The target was L-aspartate 1-decarboxylase from Mucilaginibacter sp. OK283.

Target sequence: MLIVLKSEIQHILVTAVDPSGEDFLQLDEAILVAAKILENEKVLICSQANGARIETYVRKATSGDGTCCISGPATKLMTKGDRIGIMTFAQWGTNDSRSGYPVIINAGKGIR

Starting nanobody, numbered sequentially along the chain: EVQLVESGGGLVQAGGSLRLSCVASGITVSDYILAWYRQPPGNERDWVATITSGGTYYADSVKGRFTVSRDNAKNTLYLQMNSLEPEDTATYYCWDFQNNIWGQGTLVTVSS

Folding the sequences together gives this model.
């Protein structure tokens, strides 16, 4: 039994923060689909600015505007304009399909 | 700089077809995650389709009718829309996930 990387989004831009909101990460549906991340899936988010690592849950953004919004306590360590990493993990069985995994997306591609 | 320019919108009768184009500059479309969104009059922007290196993905409302594709030689993203319905009336936008850049939009009007 292994816990392995399922999906990773590298260098994604934090577009908004909501310090008074519930504890979650809100992602635009296009981002969720591309990364194969489900609503309410547990994620590990990592700040490139200060190295902070925070576990949270994903909620789908309904606005369709490219949202990556950090809500709740994580806003004490991460802010609008930060580049963050987002990772999810899966428990792998010997006979489970892994076709198309891990999904690794570099959101910083084309940024120097 | 990254720019996305949509074209191909217009008036079309129900049951008809239309192909939208999104010409990119400053990025290579084959290397990026790109999406189509639409904004119906007086409503929020809705996700339509996403293209990644791993495949294409569609909202339930357009599956089987719309096809997203790209032409790397022309650095262009396409949305082929078939079997159009009046509820498909919207301004259609292309979106670059990695740079969080939107095009200006192109209006599609589907008449009954």
């Amino acid at each position: 039994m292994l816990i392995v990387l399922k999906s990773e989004i590298q260098h994604i831009l934090v577009t908004a923060v909501d310090p008074s909101g519930e504890d979650f990460l809100q992602l635009d549906e296009a981002i969720l689909v591309a990364a194969k991340i489900l609503e309410n899936e547990k994620v590990l988010i990592c700040s490139q600015a200060n190295g902070a690592r925070i576990e949270t849950y994903v909620r789908k953004a309904t606005s369709g505007d490219g949202t990556c919004c950090i809500s709740g306590p994580a806003t004490k360590l991460m802010t609008k304009g930060d580049r963050i990493g987002i990772m999810t993990f899966a428990q792998w069985g010997t006979n489970d399909s892994r076709s198309g995994y891990p999904v690794i997306i570099n959101a910083g591609k084309g940024i120097r | 700089e990254v720019q996305l320019v949509e074209s191909g919108g217009g008036l079309v009768q129900a049951g008809g077809s239309l192909r939208l184009s999104c010409v990119a500059s400053g990025i290579t479309v084959s290397d990026y995650i790109l999406a189509w969104y639409r904004q119906p009059p007086g409503n929020e922007r809705d996700w339509v389709a996403t293209i990644t290196s791993g495949g294409t993905y569609y909202a339930d409302s357009v599956k089987g009718r719309f096809t997203v594709s790209r032409d790397n030689a022309k650095n262009t993203l396409y949305l082929q829309m078939n079997s159009l319905e009046p509820e498909d009336t919207a301004t259609y936008y292309c979106w670059d996930f990695q740079n969080n850049i939107w095009g200006q939009g192109t209006l599609v009007t589907v008449s009954s």

All structures and binding outcomes here were computed, not measured.

## Round 1: D31S, A35L, T52V

In the binder's CDR1, D31 formed a salt bridge with target K109 and A35 grazed target A30, while T52 in CDR2 lay against target A34. With D31S, A35L and T52V, the nanobody was predicted to bind more loosely, and the starting design remained the current lead. No reliable pose emerged. Losing the charge pair may have mattered, but no change was isolated.

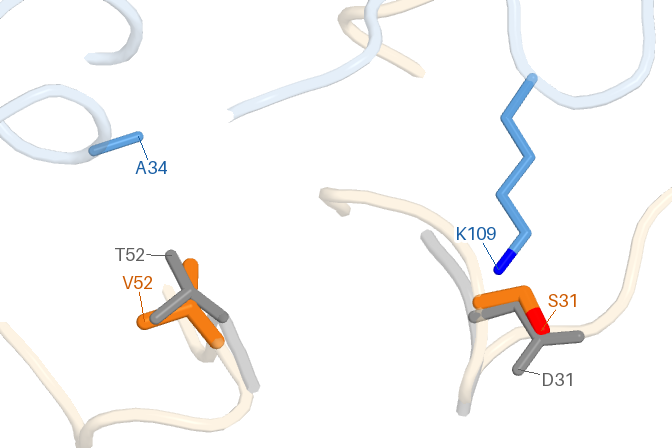
T52V and D31S overlaid on the earlier pose near target A34 and K109, with old side chains gray, new ones orange and target residues blue. Only one of the repeated predictions is pictured each time, with dashes for its possible hydrogen bonds; the text follows the consensus of the predictions, so the two can differ.

## Round 2: Y32W, I33V, F97L

Binder Y32 hydrogen-bonded to the target's G110 backbone, I33 met target I105, and F97 in CDR3 rested on target I12, I31 and A107. Given Y32W, I33V and F97L, the predicted hold tightened, and all three were carried forward. W32 lay against target K109, V33 brushed A34 and I105, and L97 retained I31 and A107. These contacts did not explain the gain.

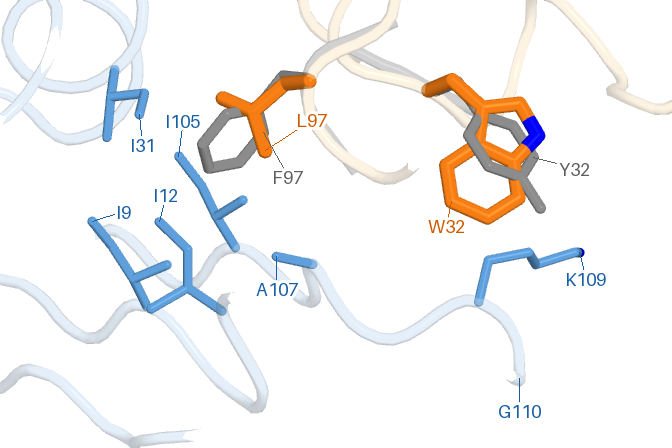
F97L and Y32W with target I12, I31, A107, K109 and G110.

## Round 3: T50S, Y57P

In CDR2, T50 skimmed target A30 and A34, and Y57 covered target V33. What T50S and Y57P did to predicted binding was reduce it sharply. The pose became uncertain. Proline both removed an aromatic ring and constrained the backbone, a plausible but unproven cause.

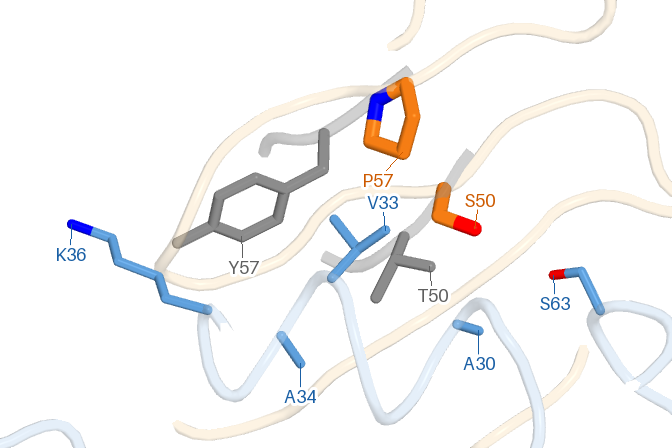
Y57P and T50S with target A30, V33 and A34.

## Round 4: L97D

Binder L97 sat against target I31 and A107. Predicted binding strength for L97D was far below that of the current lead, with no dependable pose. Aspartate would probably have had to shed water against these nonpolar residues without a compensating partner.

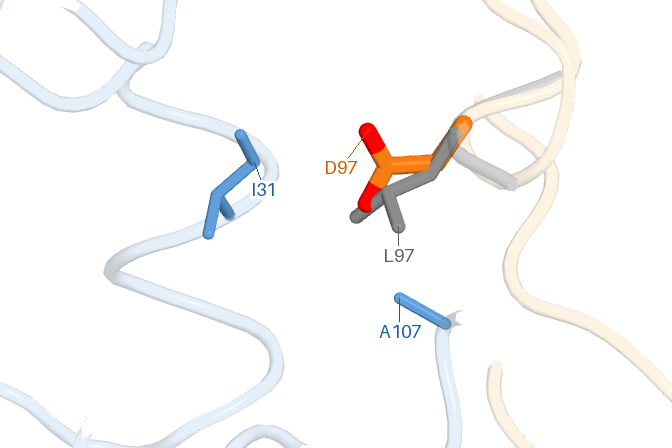
L97D overlaid on the earlier pose beside target I31 and A107.

## Round 5: V33R

Binder V33 made only light contact with target A34 and I105. V33R greatly weakened predicted binding and left the placement unresolved. A long, charged arginine likely fitted poorly in a hydrophobic spot that had accepted valine and isoleucine.

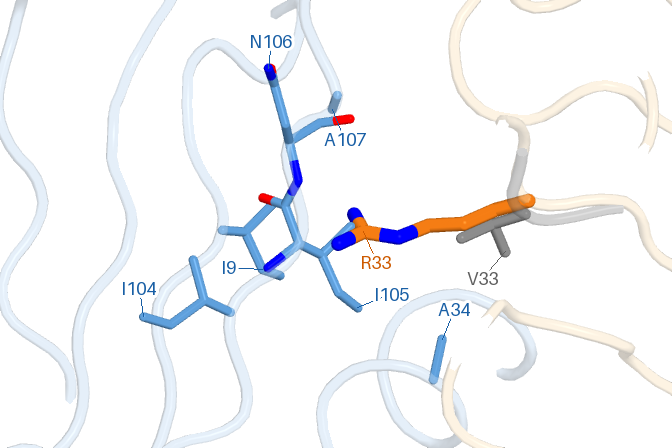
V33R overlaid on the earlier pose near target A34 and I105.

## Round 6: W95Y, L97G, Q98R

In CDR3, W95 touched target A30, I31 and G66, L97 touched I31 and A107, and Q98 met A107 and hydrogen-bonded to the N106 backbone. For W95Y, L97G and Q98R together, the computed verdict was a large loss. No pose was convincing. Shrinking two side chains may have uncovered target I31, though the arginine could also have contributed.

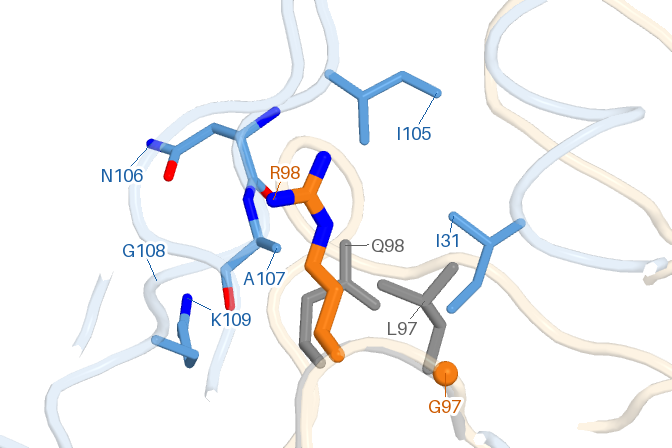
Q98R and L97G overlaid on the earlier pose near target I31, N106 and A107.

## Round 7: A35F, Q98V

Binder A35 lay at the edge of target A30, and Q98 engaged target N106 and A107. The variant carrying A35F and Q98V was modelled as a looser binder, with no settled pose. Phenylalanine may have crowded the site, or valine may have lacked glutamine's reach and polarity.

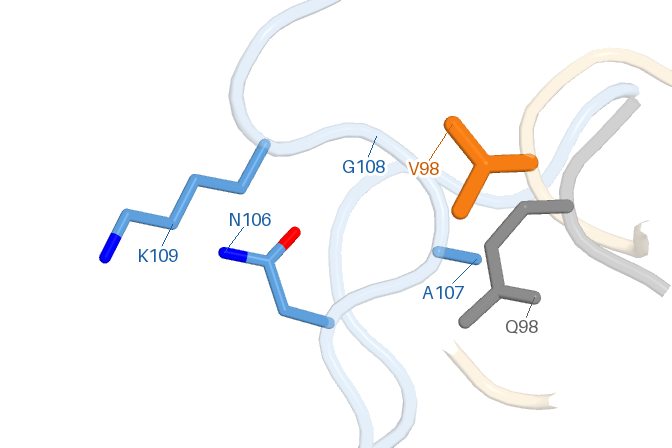
Q98V with target N106, A107, G108 and K109.

## Round 8: T50D, N100D

Binder T50 grazed target A30 and A34, while N100 in CDR3 brushed target T15, D65 and G66. With T50D and N100D present, the predicted hold loosened greatly, and the pose was unreliable. One new negative charge would have faced nonpolar surface and the other the acidic D65, so either might have been costly.

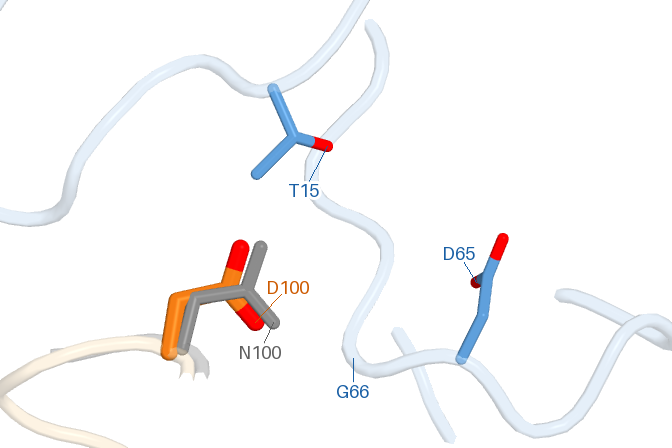
N100D overlaid on the earlier pose near target T15, D65 and G66.

## Round 9: T50D

Next, T50D alone replaced the threonine bordering target A30 and A34. Its effect on predicted binding was a steep reduction, again without a trustworthy pose. This change could thus account for the previous loss, probably because two alanines offered a carboxylate nothing in place of water.

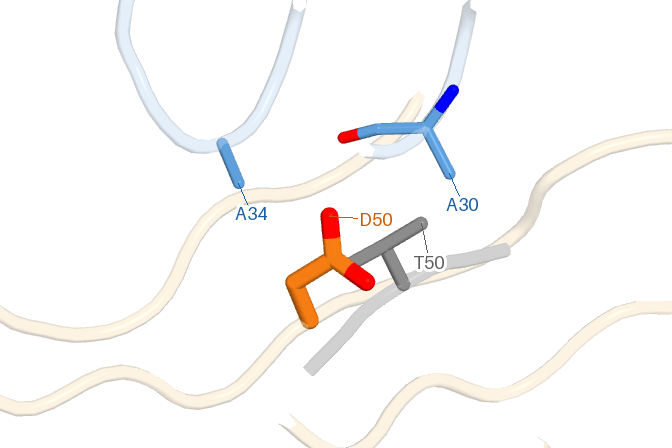
T50D with target A30 and A34.

## Round 10: N100L

N100L replaced the binder asparagine that skirted target T15, D65 and G66. Predicted binding seemed weaker than for the current lead, and no clear pose emerged. Leucine may have suited this polar patch less well, although such faint contacts explained little.

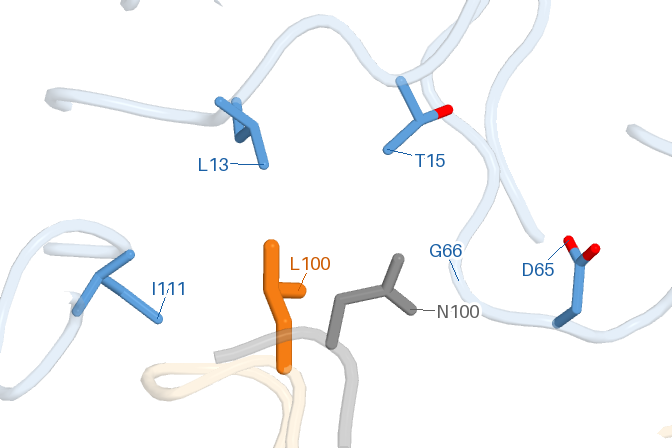
N100L with target T15, D65 and G66.

## Round 11: Y57S

The ring of binder Y57 rested on target V33. Y57S weakened predicted binding and left the pose in doubt. Serine was probably too small to cover the valine, consistent with the earlier loss involving proline here.

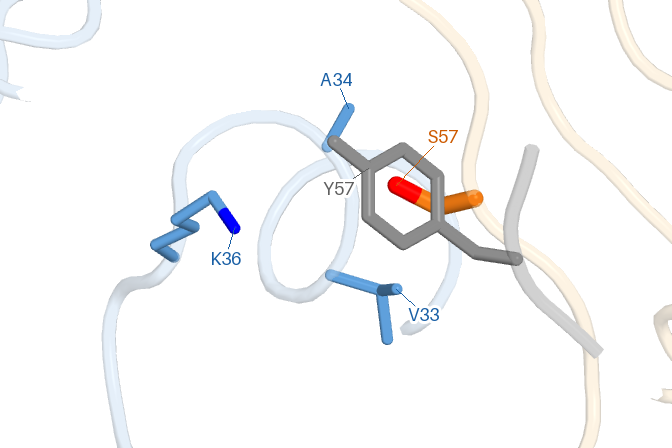
Y57S with target V33, A34 and K36.

## Round 12: G54Y

G54 in CDR2 had no lasting contact with the target. The computed verdict on G54Y was a gain, and this variant became the current lead. Y54 packed against target V103 and I105 and hydrogen-bonded to the I104 backbone. Binder Y57 also reached target K36, while W32 left K109. The tyrosine likely helped by engaging a hydrophobic strand that glycine could not reach.

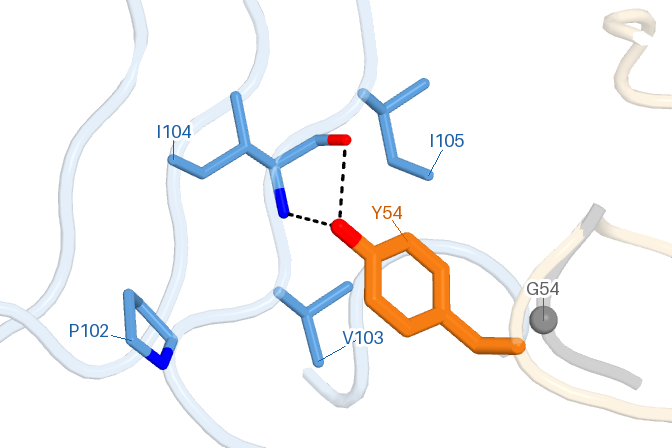
G54Y with target V103, I104 and I105.

## Round 13: V33T, Y54F, L97F

Binder V33 now touched target I105, Y54 engaged the strand from V103 to I105, and L97 met I31 and A107. Combining V33T, Y54F and L97F gave a much looser predicted binder with no reliable pose. Adding a hydroxyl at binder position 33 or removing one at 54 may have hurt, but their effects could not be separated from that of L97F.

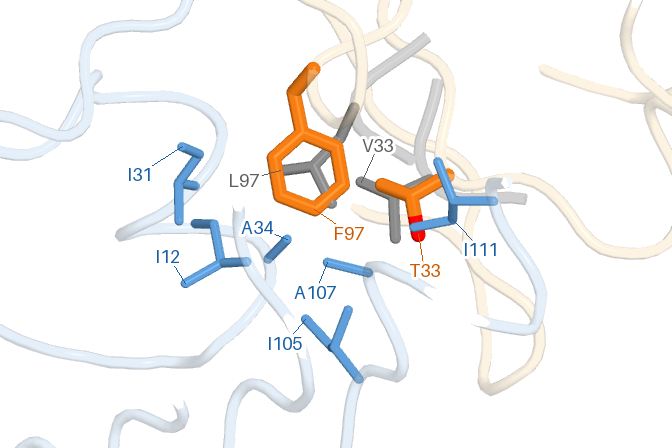
L97F and V33T with target I31, A34, I105 and A107.

## Round 14: Y54A

Binder Y54 lay on target V103 and I105 and bonded to the I104 backbone. Once Y54A was introduced, the modelled hold loosened greatly. Alanine made no steady contact, and binder Q98 lost target N106 and A107, suggesting that the tyrosine also steadied the wider interface.

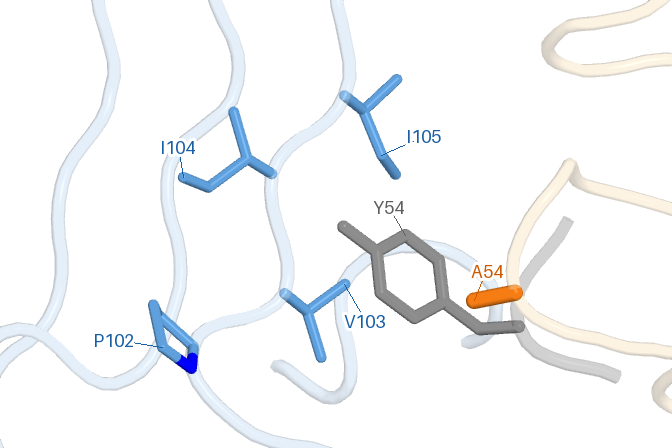
Y54A with target V103, I104 and I105.

## Round 15: W32D, N99Y

Neither W32 in CDR1 nor N99 in CDR3 kept a steady target contact. What W32D and N99Y did to predicted binding was improve it greatly, and both joined the current lead. D32 formed a salt bridge with target K109, and Y99 packed against the same lysine. Pairing its charge while covering its hydrocarbon stem probably helped, though neither change was tested alone.

Elsewhere, binder R45 gained a backbone hydrogen bond with target G64, and T50 met target V33. Binder Y54 traded target I104 and I105 for a bond to the A34 backbone, and Y57 left K36.

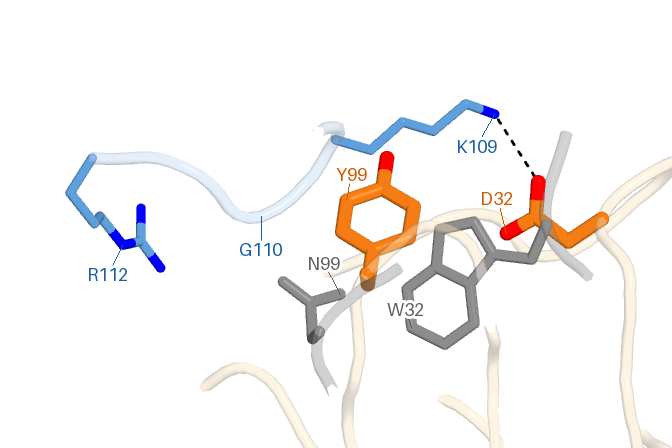
N99Y and W32D with target K109, G110 and R112.

## Round 16: Y54M, Q98R

Binder Y54 bonded to target A34 and touched K36 and V103. Q98 lay against target I105, N106 and K109, sharing a backbone hydrogen bond with the last. With Y54M and Q98R, predicted binding strength fell far below the current lead's. M54 touched only target G100, while R98 met A107 through K109 and bonded to the G108 backbone. The binder's D32 salt bridge and R45 backbone bond disappeared, losses that likely outweighed the new contacts.

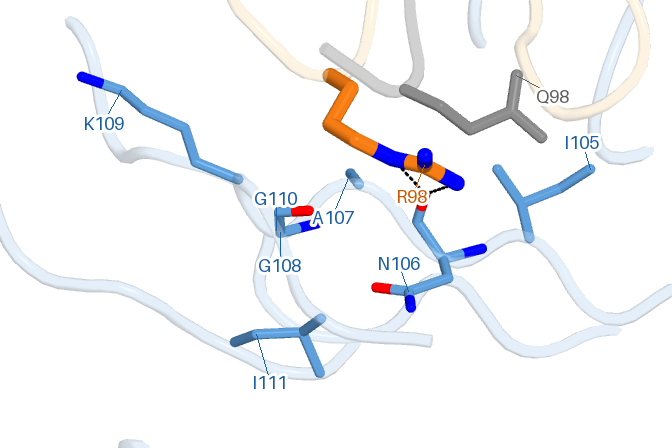
Q98R with target A107, G108 and K109.

## Round 17: Y57H, L97F, Y99A

Binder Y57 covered target V33, L97 met I31 and A107, and Y99 lay along K109. Together, Y57H, L97F and Y99A weakened predicted binding. H57 kept its contact and F97 added target I9, I12 and I105, but A99 lost the lysine. Binder Q98 also lost I105, N106 and its K109 bond. Broader hydrophobic packing apparently did not offset the weaker grip on that loop.

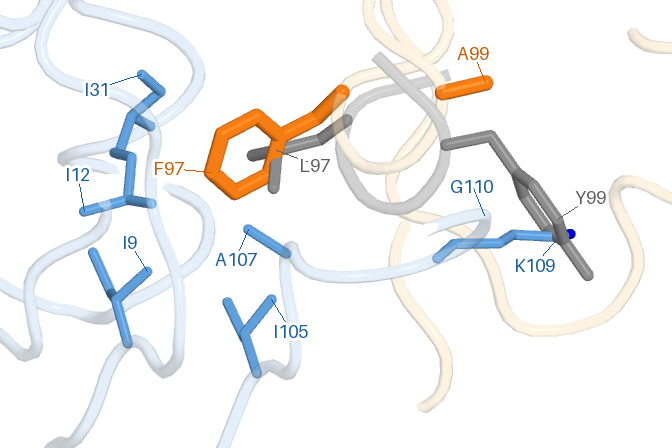
L97F and Y99A with target I9, I12, I31, I105 and K109.

## Round 18: Q98I

Binder Q98 touched target I105 and N106 and bonded to K109, backbone to backbone. For Q98I, the computed verdict was a large loss. I98 packed against target A107 and K109 without that bond. Binder Y37 and Y54 found new hydrogen bonds, but the D32 salt bridge and R45 backbone bond were lost. The branched side chain probably shifted how the binder sat.

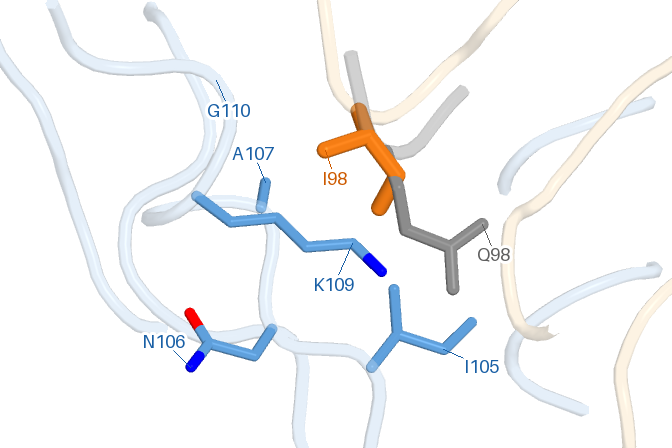
Q98I with target I105, N106, A107 and K109.

## What the predictions favored

The best design came from round 15 and carried Y32D, I33V, G54Y, F97L and N99Y. It had a confidently modelled interface and was predicted to bind far better than the start.

Final sequence: EVQLVESGGGLVQAGGSLRLSCVASGITVSDDVLAWYRQPPGNERDWVATITSYGTYYADSVKGRFTVSRDNAKNTLYLQMNSLEPEDTATYYCWDLQYNIWGQGTLVTVSS

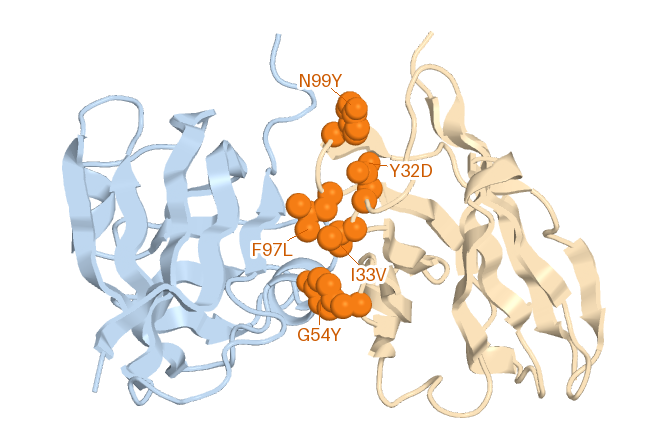
The final complex, with the target pale blue, the binder pale orange and side chains that differ from the start as orange spheres.

The predictions favored surrounding target K109 with an acid at binder position 32, an aromatic ring at 99 and glutamine at 98. Along the target helix from E29 to A34, they favored largely nonpolar cover from binder V33, W47, T50, T52, Y57, W95 and L97, with Y54 extending to target V103. Framework residues Y37, E44 and R45 supplied hydrogen bonds to target D28, S63 and G64, although they were never varied.

The changes to avoid were charged side chains at binder positions 33, 50 and 97, small ones at 54 and 57, isoleucine at 98 and leucine at 100. Extra contacts were not favored when they came at the expense of the grip on target K109.